Designing a minibinder against a bacterial DUF2203 protein

The target is a bacterial protein containing a DUF2203 domain. Its site is mostly helical, with leucines and alanines forming a nonpolar patch bordered by arginines.

Target sequence: MPRIFTLDEATTLLPRLREIMREMQEKRPALDHLREELLEMARTASGNGRLHEEGLRRKRREARTLAARLNALLAEVNGLGCELKGLEEGLIDFPAEREGRTIYLCWKLGEERIAYWHELDTGFAGRQPL

Starting binder sequence: SDDDEREAGRRAAAAIKGIFQIFRARNSGSEEAVRLGDHYYDLVELLIDEQKVRFLRAFERAAKEEGFDLDDDDASAKEFFDVLTRAFDEVLR

The 93-residue binder initially meets this site mainly through helices 2 and 4. Every structure and outcome here comes from computation, and none has been confirmed by experiment. Each design is compared with the parent sequence, the best one so far.

1. What do E5Q and L36M do to the starting binder? Predicted affinity decreases. Binder E5 in helix 1 has no lasting target contact, while L36 in helix 2 rests against target A42, A45 and S46. The variant cannot be placed reliably. Flexible methionine may suit these small residues less well than leucine, though E5Q could also contribute. Neither edit is kept.

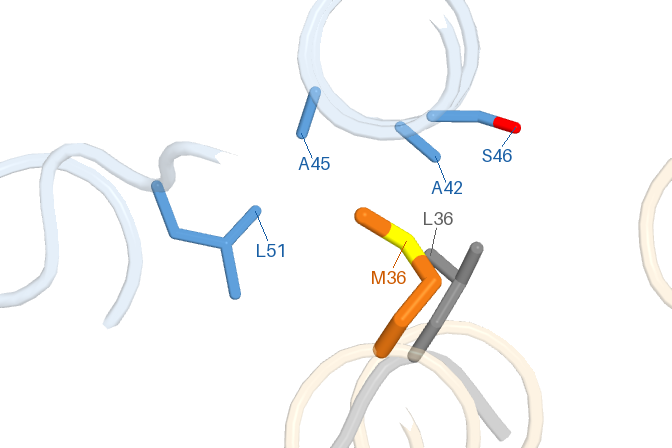
L36M beside target A42, A45 and S46, with the old side chain gray, the new one orange and target residues blue. Dashes in these pictures mark polar contacts in a single prediction; the description keeps to bonds found in a majority of the models.

2. How does the binder fare with L43F and F88M? It is strongly disfavored by the calculation. In the parent sequence, L43 in helix 2 meets target L38 and L39, and F88 in helix 4 also touches target L39. No dependable binding arrangement emerges for the variant, perhaps because the edits reshape two contacts with one nonpolar patch. The parent sequence stands.

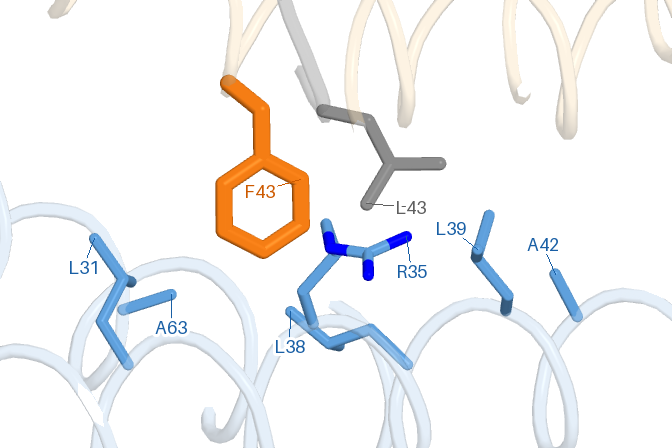
L43F with target R35, L38, L39 and A42.

3. What follows from I48N and L92F? The modelled interface improves. Binder I48, in a loop, lies against target N71, which N48 only grazes. In helix 4, L92 touches target R35, whereas F92 reaches target L39 as well. The broader ring plausibly outweighs the diminished loop contact, although the effects are not separated. Both edits enter the parent sequence.

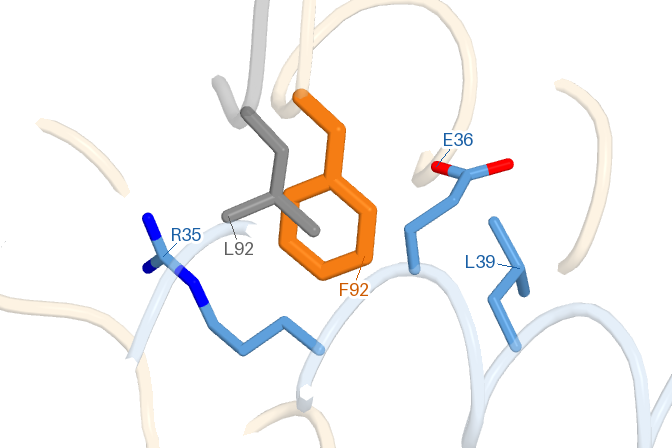
L92F with target R35, E36 and L39.

4. What is the effect of F88L and D89E, neighbors in helix 4? Together they are expected to enhance affinity. Binder position 88 still touches target L39, and position 89 keeps its salt bridge to target R43, so the contacts alone do not explain the gain. Leucine may fit more easily, or the longer glutamate may reach the arginine more comfortably. Both are carried forward.

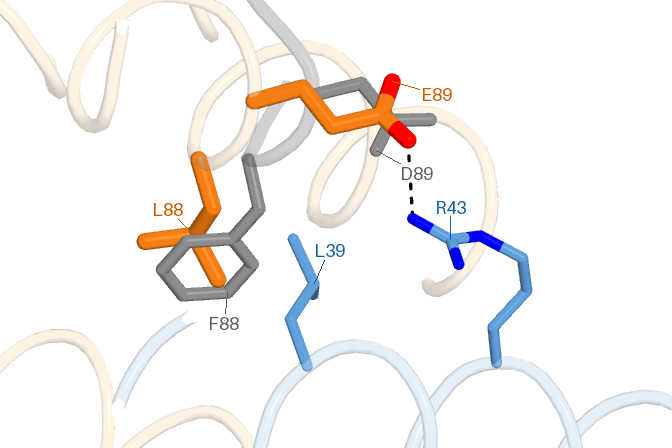
D89E and F88L with target L39 and R43.

5. What happens with D42P and F92Y? Predicted affinity decreases sharply. Binder D42 forms a salt bridge with target R60, and F92 covers target R35 and L39, but the variant's placement is uncertain. Proline removes the charge and lacks the backbone NH that helix 2 would use for hydrogen bonding. That makes it the likelier cause, though tyrosine's hydroxyl may also matter. Both edits are dropped.

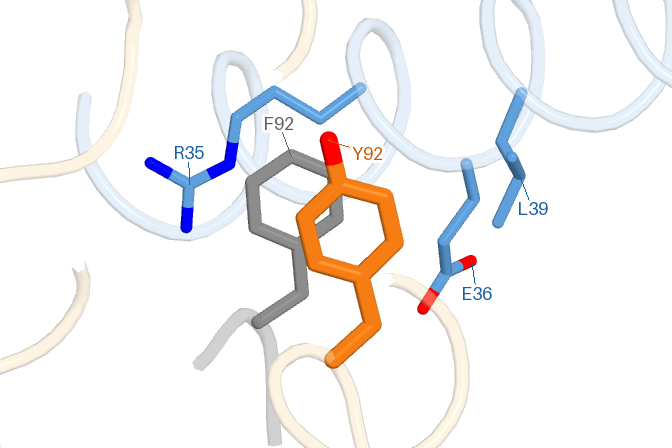
F92Y with target R35, E36 and L39.

6. How do R35K and L43I, both in binder helix 2, compare with the parent sequence? This design is predicted to bind better. Binder K35 preserves the salt bridge that arginine makes with target E53. Binder L43 touches target L38 and L39, while I43 touches only L38 here. No added contact accounts for the gain, which may reflect a subtler change in fit. Both edits are retained.

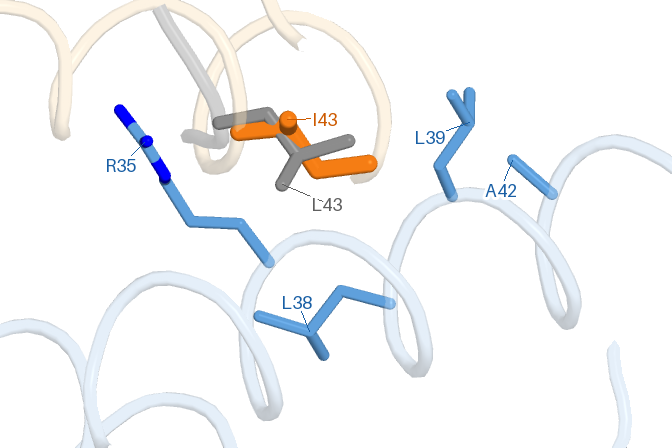
L43I with target R35, L38, L39 and A42.

7. What comes of D2P and Q51E? Predicted affinity increases. At the start of helix 1, where proline is generally tolerated, P2 settles against target N78 and E83, whereas D2 only brushes N78. In helix 3, the hydrogen bond from Q51 to target R35 gives way to salt bridges from E51 to target R28 and R35. Binder I43 also picks up target L39. Better charge matching and added packing may both help, and the parent sequence takes both edits.

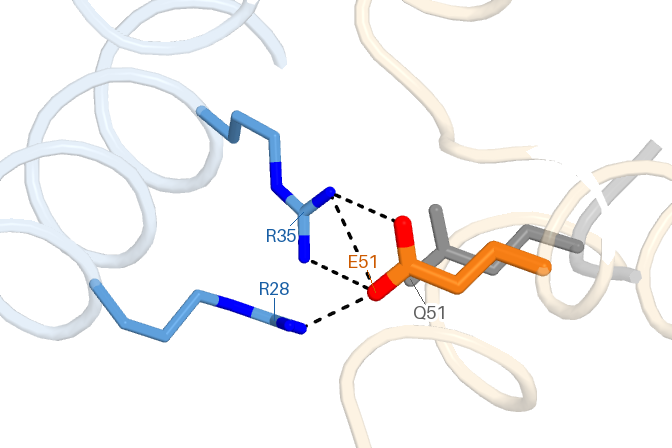
Q51E with target R28 and R35.

8. How does the interface respond to L46R and F92W? In the model it deteriorates severely. Binder L46 in helix 2 sits against target R35, A63 and R64, while F92 now meets target R35, E36 and L39. The variant has no trustworthy placement. An arginine among target arginines probably brings repulsion, and tryptophan may be too bulky. The parent sequence is unchanged.

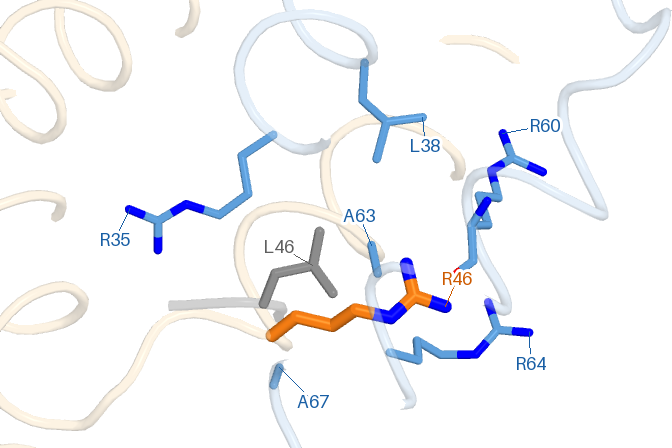
L46R laid onto the parent's pose, with target R35, R60, A63 and R64.

9. What do R6Q and Y40R bring? The design is predicted to bind far worse. Binder R6 in helix 1 makes no consistent target contact, while Y40 in helix 2 leans on target A42. The new contacts cannot be read with confidence, but replacing a ring with a positive charge near target R43 could cost packing and add repulsion. Neither edit is adopted.

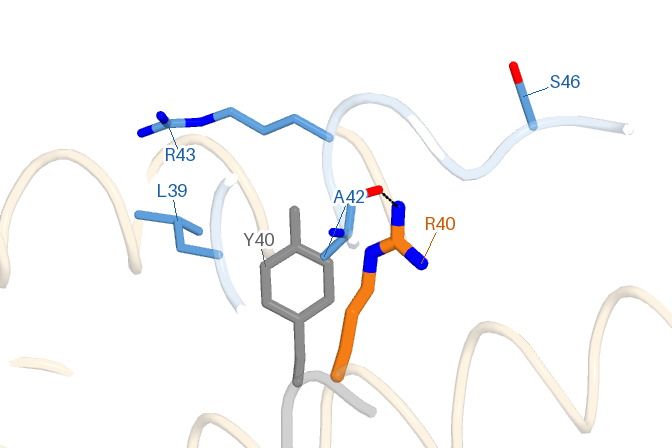
Y40R with target L39, A42, R43 and S46.

10. What about Y40W with I43F? The calculation strongly disfavors the pair. In the parent sequence, Y40 covers target A42 and I43 meets target L38 and L39. With both enlarged, the binder finds no reliable position, which suggests crowding. Phenylalanine at binder position 43 also appears in design 2, though never alone. Both edits are set aside.

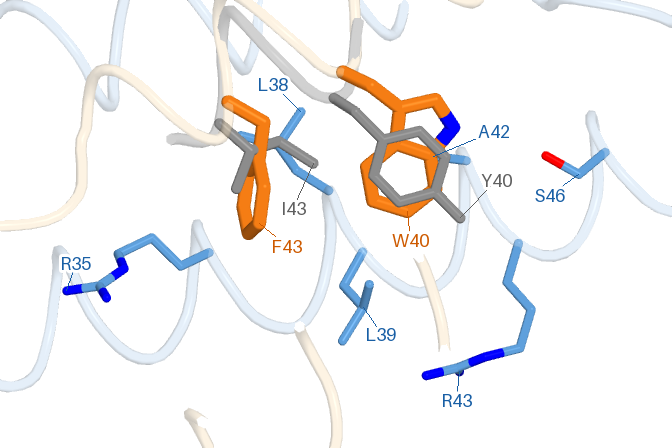
Y40W and I43F with target L38, L39 and A42.

11. Where do P2K and L88H lead? They are expected to reduce affinity greatly. Binder P2 touches target N78 and E83, but K2 keeps only E83, with no salt bridge. Binder H88 still meets target L39, placing a polar ring where leucine offers a nonpolar surface. Either the lost contact or this mismatch could be responsible, and neither edit is kept.

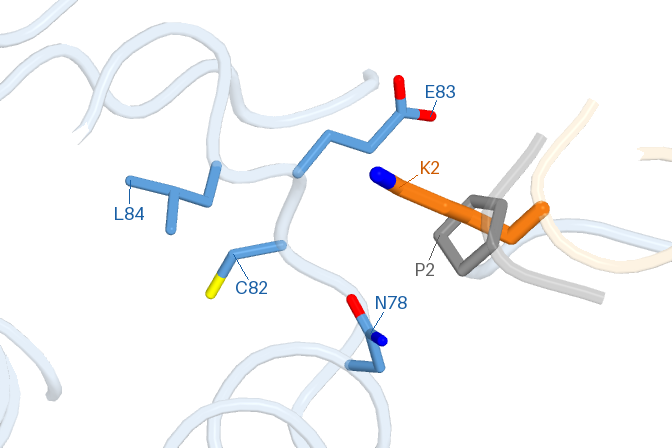
P2K with target N78, C82, E83 and L84.

12. What results from L36A and E51Q? Predicted affinity decreases steeply. Binder L36 spans target A42, A45 and S46, and E51 pairs with target R28 and R35. The variant's binding geometry is unresolved, but alanine probably covers less of that surface, and neutral glutamine cannot form salt bridges. The parent sequence stays.

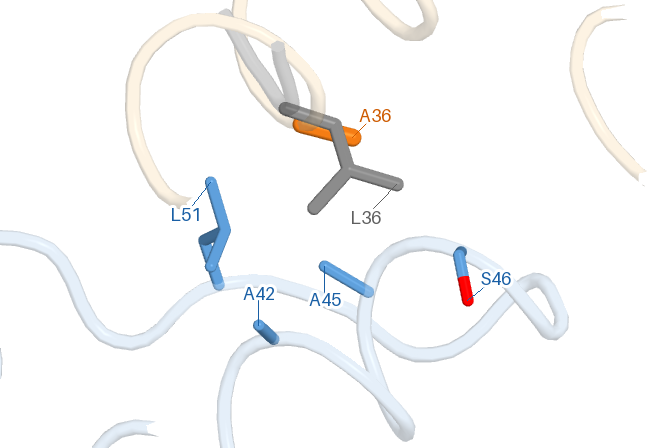
L36A with target A42, A45, S46 and L51.

13. How do L88I and F92K perform in helix 4? The modelled interface deteriorates. Binder I88 touches target L39 just as leucine does. K92 gains a salt bridge to target E36 but gives up the ring's packing across target R35, E36 and L39. The charge pair may not repay that loss, although isoleucine's shape could also count. Both edits are discarded.

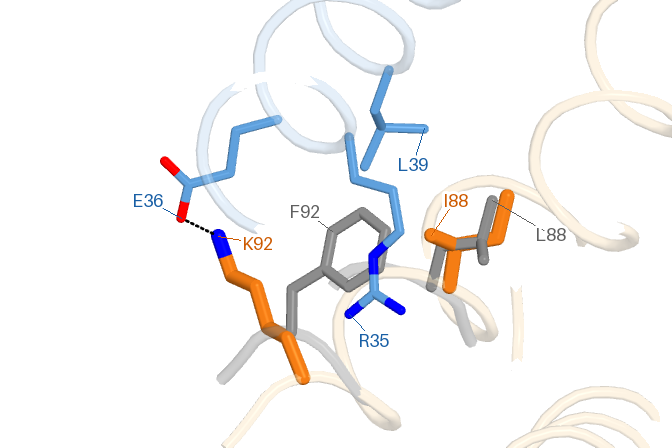
F92K and L88I with target R35, E36 and L39.

14. What changes with L46I and E89L? The binder is predicted to bind worse. Its I46 retains leucine's contacts with target R35, A63 and R64, while L89 trades the salt bridge to target R43 for contact with target L39. Elsewhere, binder H39 loses its hydrogen bond to target R60, and binder I43 loses target L39. These losses plausibly outweigh the new contact, and the parent sequence remains.

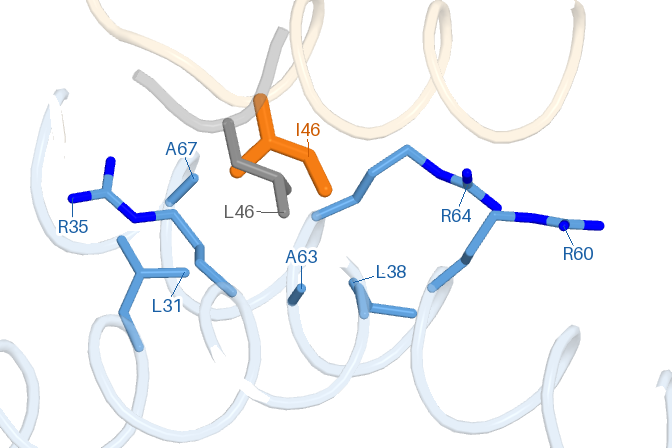
L46I with target R35, R60, A63 and R64.

15. How does the calculation treat L46Y and F92Q? They are heavily disfavored. Binder Y46 keeps target A63 and R64 but loses leucine's contact with target R35. Binder Q92 only skims target R35, E36 and L39, which F92 covers. Both edits thin the packing around target R35, a possible shared cause, and neither is carried forward.

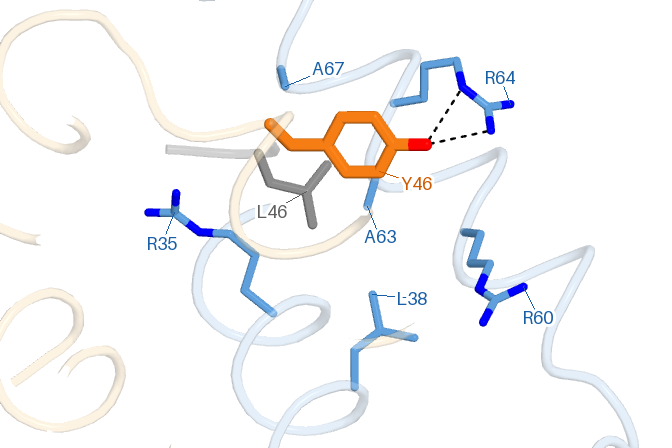
L46Y with target R35, R60, A63 and R64.

16. What do L47E and E89G do? They are expected to reduce affinity substantially. Binder L47, in a loop, lightly touches target R35, and E89 pairs with target R43. The variant cannot be positioned with any certainty. Glycine removes that charged side chain and may loosen helix 4, while the part played by E47 is unclear. The parent sequence is retained.

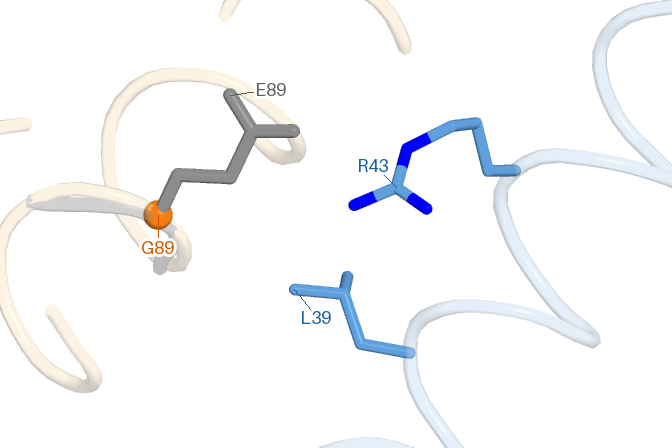
E89G laid onto the parent's pose, with target L39 and R43.

The best overall is design 7, which is predicted to bind far better than the start. It carries D2P, R35K, L43I, I48N, Q51E, F88L, D89E and L92F.

Final binder sequence: SPDDEREAGRRAAAAIKGIFQIFRARNSGSEEAVKLGDHYYDIVELLNDEEKVRFLRAFERAAKEEGFDLDDDDASAKEFFDVLTRALEEVFR

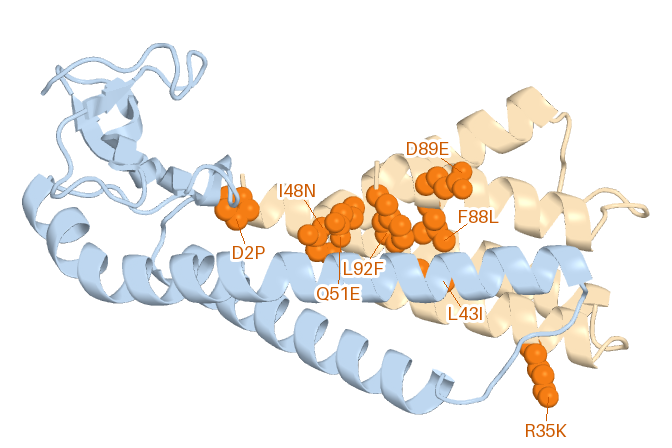
The final complex, with the target pale blue, the binder pale orange and side chains that differ from the start as orange spheres.

Because the edits come in pairs, preferences at single positions are inferences. The predictions favor nonpolar cover for the center of the site: binder L36 and Y40 over target A42, I43 on target L38 and L39, and L88 on target L39. Binder L46 and F92 extend this packing to target R35, and binder H39 adds hydrogen bonds to target R60 and the backbone of target L38.

Around that center, they favor complementary charges: binder D42 for target R60, E51 for target R28 and R35, E89 for target R43, and K35 for target E53. Proline at binder position 2 suits target N78 and E83. The predictions argue against removing those acidic side chains, placing arginine at binder positions 40 or 46, enlarging position 43 to a ring, shrinking position 36, putting polar residues at 88 or 92, and introducing proline or glycine within the contacting stretches of helices 2 and 4.